# Shaping a nanobody against a nuclear transport factor 2 family protein

Our target, a nuclear transport factor 2 family protein from Bacillota: MENKFEEKIKNRLHRAWEEWKPGYEDWIKWSDGLYAPDATIIAIGDEPQRFKDYQKSMKDQRDMFAMDMGAIENCVAEDKTVAISYKMYLTPNQTMGKLEAGKTITIKVTEFNTFAEIPGYDEPMVTRLELISNSL

Our starting binder, a nanobody: EVQLVESGGGLVQAGGSLRLSCAASGSGGYFWGMGWYRQAPGKQRVVVASISNGGSTNYSNSVKGRFTISRDNAKNTVYLQMNSLKPEDTAVYYCWLSLTVYLHYWGQGTQVTVSS

Modelled complex:
Amino acid sequence: MENKFEEKIKNRLHRAWEEWKPGYEDWIKWSDGLYAPDATIIAIGDEPQRFKDYQKSMKDQRDMFAMDMGAIENCVAEDKTVAISYKMYLTPNQTMGKLEAGKTITIKVTEFNTFAEIPGYDEPMVTRLELISNSL
Amino acid sequence: EVQLVESGGGLVQAGGSLRLSCAASGSGGYFWGMGWYRQAPGKQRVVVASISNGGSTNYSNSVKGRFTISRDNAKNTVYLQMNSLKPEDTAVYYCWLSLTVYLHYWGQGTQVTVSS
Repeated sequence: MENKFEEKIKNRLHRAWEEWKPGYEDWIKWSDGLYAPDATIIAIGDEPQRFKDYQKSMKDQRDMFAMDMGAIENCVAEDKTVAISYKMYLTPNQTMGKLEAGKTITIKVTEFNTFAEIPGYDEPMVTRLELISNSL
Repeated sequence: EVQLVESGGGLVQAGGSLRLSCAASGSGGYFWGMGWYRQAPGKQRVVVASISNGGSTNYSNSVKGRFTISRDNAKNTVYLQMNSLKPEDTAVYYCWLSLTVYLHYWGQGTQVTVSS
């Protein structure tokens, strides 16, 4: 049985995916609208990092790769967490070994997004992101 | 291709020290993050230490104060200095490199064995 909050956070995440834009400045605005100011991200092992530091790092990553986000393929919620899967398309802007400039690669991504209702915000915000991608 | 080669593992008595090295090639000298995982027999792989492109470091609580991660950008190499080694540090140690949050590479691993 799915509760009303689970439905709310699923819908919020689907809307976020519809609003996503590839440009860095637009992505910063997009991410500020979804992630709480003190949110954490776990993308490397179990080590949480501040989401704000991840936001800063994304400029460098986008200088190396054009990024395009595919549609949500799977979406399930339990309690305060939504798990989704999608594809991320990366196009290197310079050749790095087998990664050829201009040649897009596809990465399968799974995310667990934990939401909370935070005073001062009209909608639930993500407080914890765990991001898992396939290795090449 | 991105390739990572670990070295420096071996057998050491408790209280001893080892220094691991990880040489990266094929990345064009860029990374978002590099670091070390370890995996003991029958256990999950866990992060030991990481270093960001900007030089920020992170350590697991089990190794803080004993292990130090550092890098040599000219050689595209990261090091893990492991002091005051304990038997529970016994594991295969893997180097990793992330070009982006989505794209990660692993080495083949180097065995560290700490005897009492």

Let's look at the site. The binder's CDR3 loop lay against a hydrophobic surface that included target F65, M88, L90, V109 and L131. CDR1 met the helix carrying target S57, Q61 and M64, while the framework rested against the target loop around G45.

These structures and binding effects may be plausible, but all were computed and none measured. Numbering runs sequentially along each chain, without an antibody scheme.

## Y102L

We began in CDR3, replacing Y102 with leucine. The tyrosine lay among target M88, L90, I107, V109 and L131, with a backbone hydrogen bond to S133. The prediction read: Y102L made the nanobody bind worse. No reliable pose emerged, but leucine was perhaps too small to cover that broad hydrophobic patch.

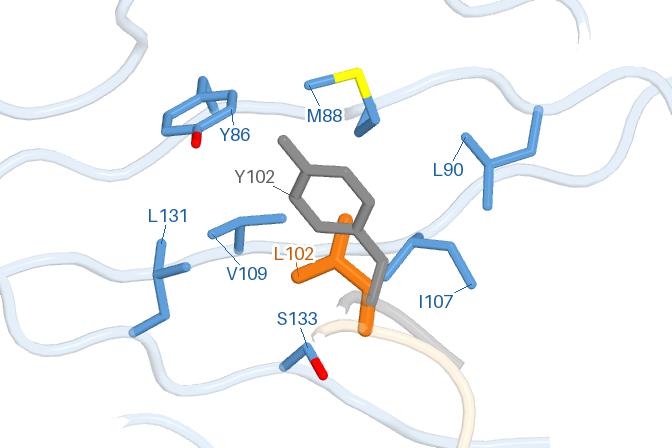
Y102L is shown with the old side chain gray, the new one orange, and target residues including M88, V109 and L131 blue. In every panel, a dashed line is a polar contact in that particular model; the discussion ignores those that don't recur across predictions.

## S27D

Consider S27D, at a CDR1 serine that only grazed target M96. It was predicted to worsen binding greatly. The variant could not be placed with confidence, so any penalty for bringing a charge near methionine remains a guess.

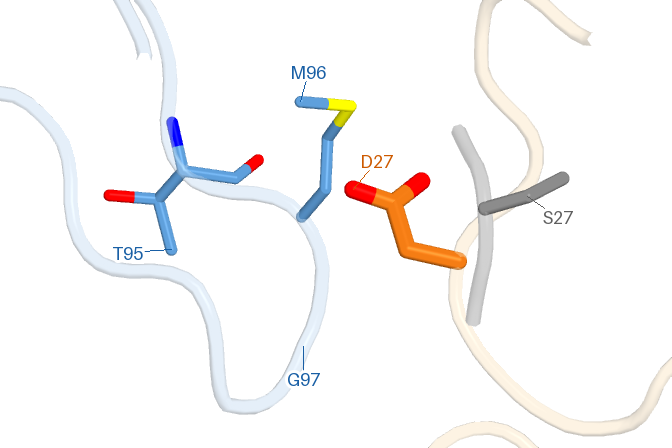
The S27D variant is laid onto the earlier pose, beside target T95, M96 and G97.

## Y30H

Also in CDR1, Y30H changed a ring that rested on target M64. Against the target, it made for an essentially unchanged binder in the calculation. Histidine kept that contact and hydrogen-bonded to target Q94, while binder Y37 lost its bond to the target G45 backbone. Gain and loss may have cancelled, and tyrosine stayed.

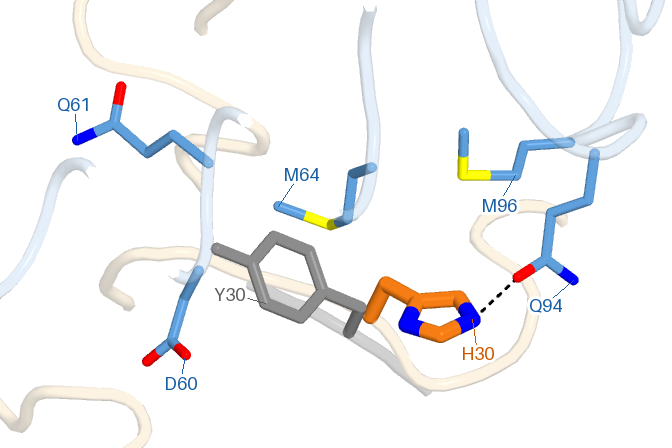
Y30H appears with target Q61, M64 and Q94.

## W96Y

At the base of CDR3, W96Y replaced a tryptophan lying against target I44. With it in place, predicted binding was about the same as for the running best, which we kept. Tyrosine still met I44, apparently an adequate stand-in. Binder S98 joined it there, and binder W32 traded packing on target S57 for Q49.

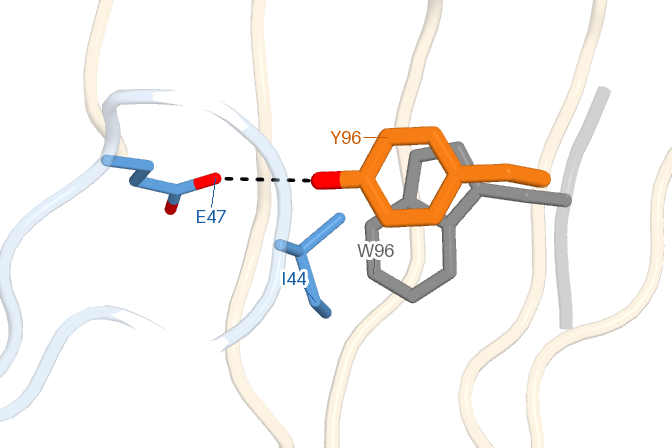
W96Y sits beside target I44 and E47.

## L99F+Y102I

This trial paired two CDR3 replacements. Binder L99 had touched target F65, and Y102 had covered the patch around target M88. The L99F+Y102I variant, the modelling suggested, might well bind far less tightly than the running best. It gave no trustworthy pose. Losing the tyrosine ring was a plausible cause, given Y102L, but we cannot separate the two replacements.

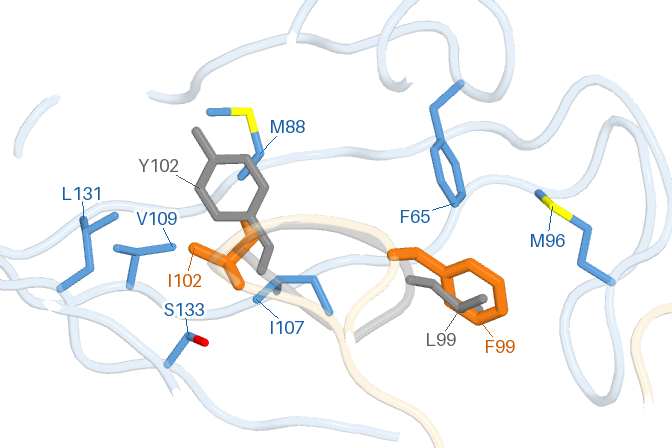
L99F+Y102I is drawn with target F65, M88, V109 and L131.

## G33K

G33K added a side chain in CDR1 where glycine had made no lasting target contact. This binder was expected to bind more avidly than the running best. The lysine formed a salt bridge with target D46 and a hydrogen bond to Q49, so its long, positive side chain probably suited this acidic loop. We carried G33K forward.

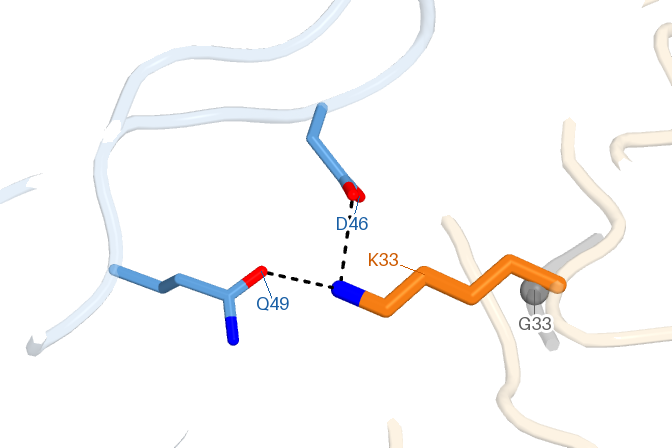
G33K is shown with target D46 and Q49.

## S27P

Back at binder S27, with its glancing contact to target M96, came proline. The computed verdict: S27P made the nanobody bind worse. Proline actually settled against M96, so the contacts don't explain the result. Its rigid ring may have restricted CDR1 unfavorably.

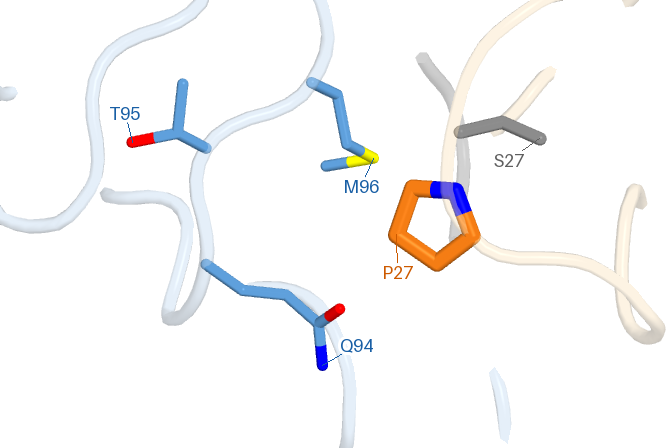
S27P appears near target Q94, T95 and M96, with the old binder laid onto the new pose.

## W32S

Now consider W32S. This CDR1 tryptophan leaned on target Y54, S57 and Q61 and hydrogen-bonded to S57. The replacement tended to worsen predicted binding. Serine merely brushed Q61, binder K33 lost its bond to target Q49, and binder L103 left target I105. So short a side chain probably could not reach along the helix.

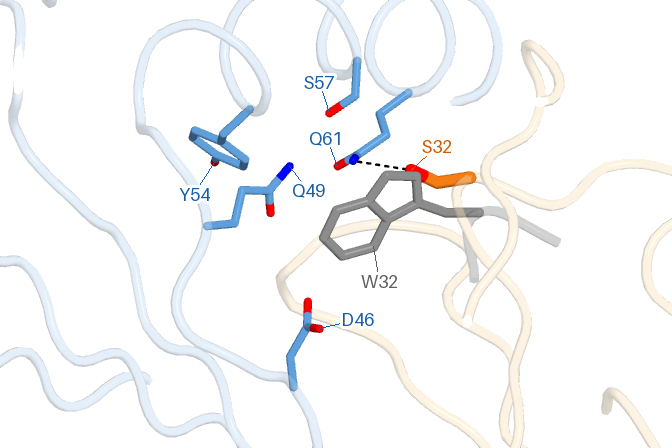
W32S is pictured with target Y54, S57 and Q61.

## Y102R

Next, arginine replaced binder Y102, by now surrounded by target M67, M88, L90, V109 and L131. Against the target, Y102R made for a far worse predicted binder. There was no dependable pose to inspect, although burying a charge among those nonpolar side chains would likely be costly.

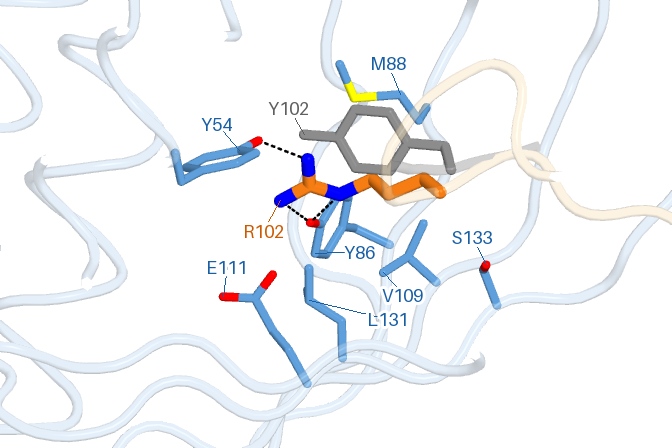
Y102R is drawn among target M88, V109, E111 and L131.

## W32F+N53F

Here two binder residues became phenylalanine: W32, which lay along the target helix, and N53 in CDR2, which skimmed target D60. With W32F+N53F in place, modelled binding was much weaker than for the running best.

F32 still touched target S57 and Q61 but lacked the Y54 contact and the hydrogen bond. F53 found no stable partner, and binder V101 lost target L131. The missing indole may have mattered, though either replacement could have contributed.

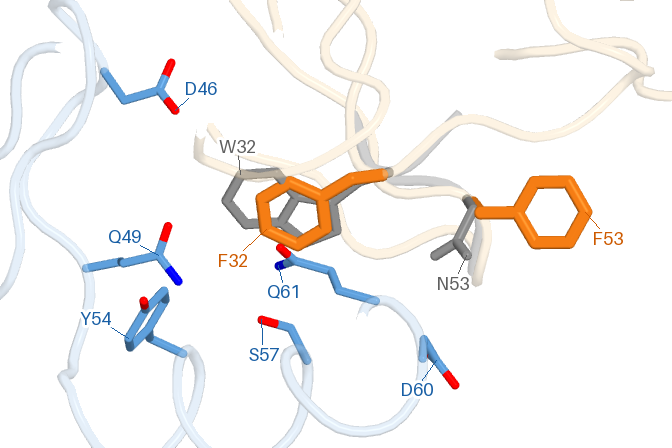
W32F+N53F appears with target Y54, S57, D60 and Q61.

## W96V

In the running best, binder W96 only grazed target I44, and W96V made it much smaller. Taken alone, this variant might well bind as tightly as the running best, by prediction. Valine also grazed I44, and binder W32 picked up target A43. The bulky tryptophan seemed to be contributing little, but valine was not adopted.

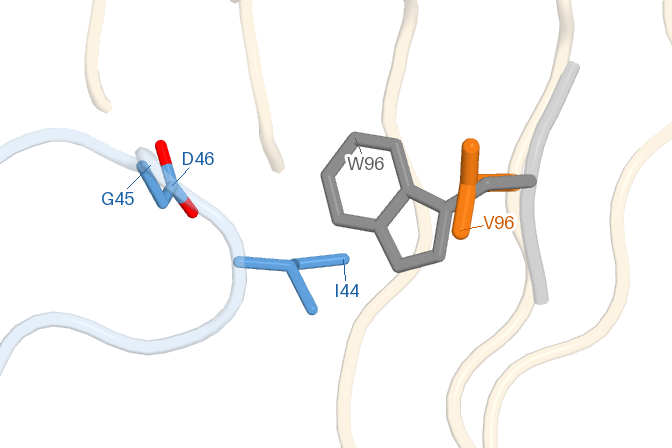
W96V lies near target I44, G45 and D46.

## V101L

V101L lengthened a CDR3 residue that contacted target Y54 and L131 and made a backbone hydrogen bond to Q61. This binder was expected to bind less avidly than the running best.

Leucine additionally reached target I41 and A43, but the backbone bond disappeared. Binder W32 also lost its bond to target S57 and its packing against Q61. The extra bulk may have nudged both loops out of position.

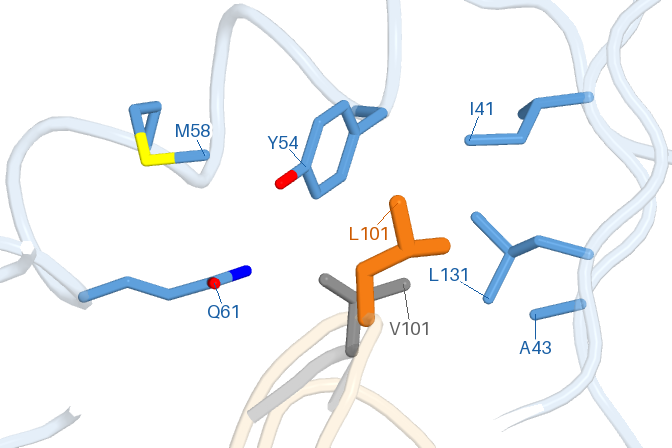
V101L is shown amid target I41, A43, Y54, Q61 and L131.

## W96F

Phenylalanine then took the place of binder W96, still in faint contact with target I44. The prediction this time: W96F made the nanobody bind better, and it joined G33K in the running best.

Both F96 and binder W106 now pressed against I44, while binder K33 exchanged its hydrogen bond to target Q49 for one to the I44 backbone. A compact, nonpolar ring may have fitted where valine fell short. Tyrosine had brought no gain, but it carried a hydroxyl and was tried before K33 arrived.

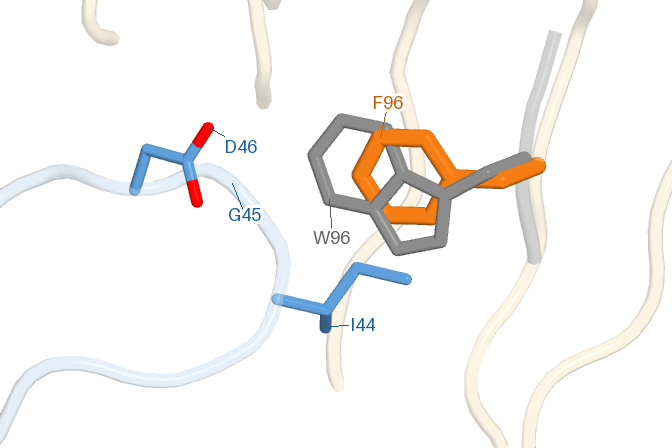
W96F is pictured beside target I44, G45 and D46.

## F96L+Y105G

This pair altered both ends of CDR3, where F96 rested on target I44 and Y105 brushed the target's L99. Consider F96L+Y105G, then: it was computed to worsen binding sharply.

Leucine still met I44, glycine had no steady contact, and binder L103 gained target L136. However, binder W32 lost its bond to target S57 and contact with Q61, and binder K33 lost a salt bridge it had made with target E47. Glycine may have loosened the loop, though neither replacement was tested alone.

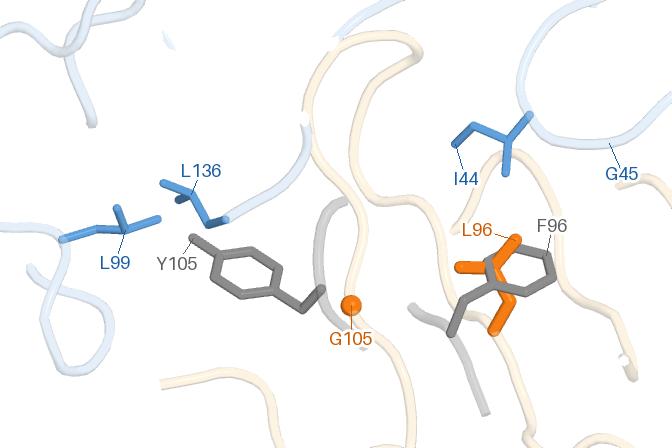
F96L+Y105G appears with target I44, L99 and L136.

## G54D

G54D put an aspartate in CDR2, at a position with no regular target contact. It made for a binder of about the same predicted strength and was not kept. Aspartate likewise found no partner, which probably explains the tolerance, even though binder K33 lost its salt bridge to target E47.

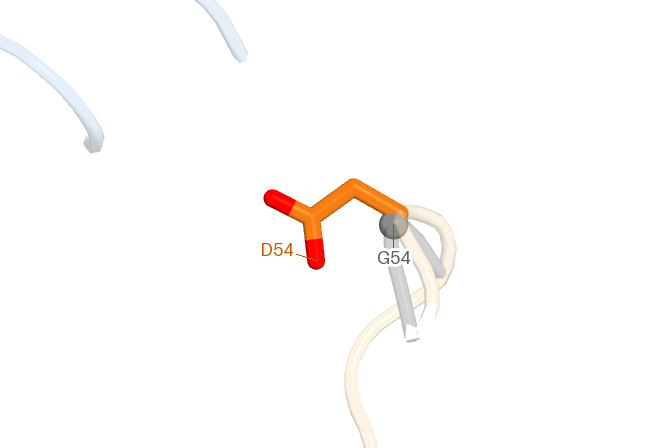
G54D is shown with no target residue close enough to draw.

## S50N+L103V

S50N+L103V changed a CDR2 serine that skimmed target G45 and E47, and a CDR3 leucine nestled against target F65, L90 and I105. With both in place, predicted binding was far weaker than for the running best.

Asparagine made no lasting contact, and valine met target S135 instead of the hydrophobic group. CDR1 contacts shifted too, with binder K33 losing its links to target I44 and E47. Shortening L103 plausibly cost hydrophobic contact, but S50N may share responsibility.

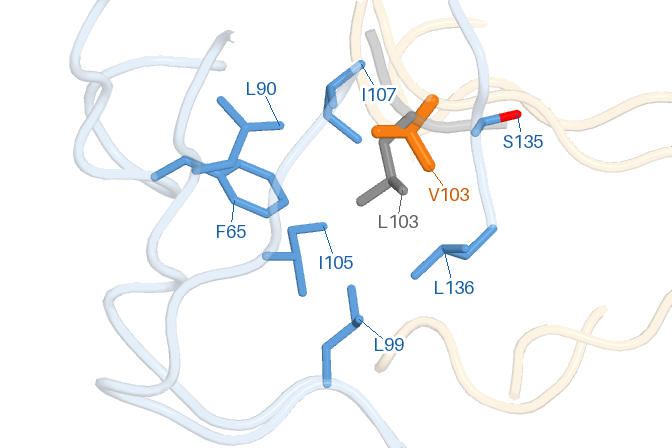
L103V is drawn with target F65, L90, I105 and S135.

## G26F+T100V

In this trial, phenylalanine replaced CDR1 G26, which grazed target M96 and G97. Valine replaced CDR3 T100, which lay against target Q61, F65 and M67. The variant, by the calculation, might well bind more tightly than the running best, and we kept both replacements.

F26 had no persistent target contact, while V100 retained threonine's neighbors. Binder W32 gained target A43, binder L99 gained target M64, and binder Y102 lost target I107. Exchanging a hydroxyl for a methyl could suit this largely nonpolar spot, but neither replacement can take sole credit.

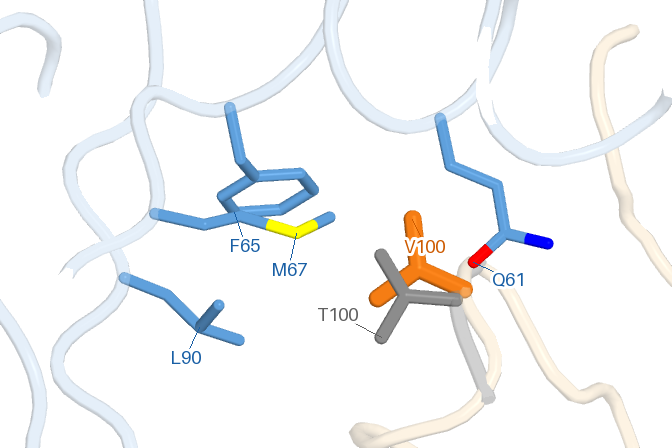
T100V sits among target Q61, F65, M67 and L90.

## G26F+G33K+W96F+T100V

That left our best design overall, predicted to bind far better than the start: EVQLVESGGGLVQAGGSLRLSCAASFSGGYFWKMGWYRQAPGKQRVVVASISNGGSTNYSNSVKGRFTISRDNAKNTVYLQMNSLKPEDTAVYYCFLSLVVYLHYWGQGTQVTVSS

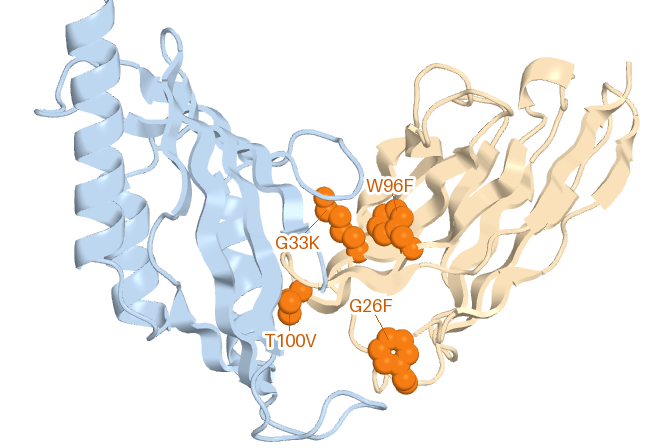
The whole final complex shows the target in pale blue, the binder in pale orange, and the G26F+G33K+W96F+T100V side chains as orange spheres.

So what did this target want? In the confidently modelled final interface, binder residues 99 to 103 formed a hydrophobic core against target F65, M67, M88, L90 and L131. The predictions favored tyrosine at 102 and valine over leucine at 101. They also favored leucine at 103, and valine at 100 alongside phenylalanine at 26, although that evidence came only from paired replacements.

Around the core, they favored tryptophan at binder position 32 against the target helix, phenylalanine at 96 against target I44, and lysine at 33 beside the acidic loop. That lysine's partners varied, and it finished with only a hydrogen bond to the I44 backbone, so no particular salt bridge seemed essential.

The predictions argued against aliphatic or positively charged replacements at binder position 102, a small residue at 32, and aspartate or proline at 27. They also gave no guaranteed reward for extra contacts: the favored design fitted its side chains to the surface while preserving the hydrogen bonds to target S57, Q61 and S133.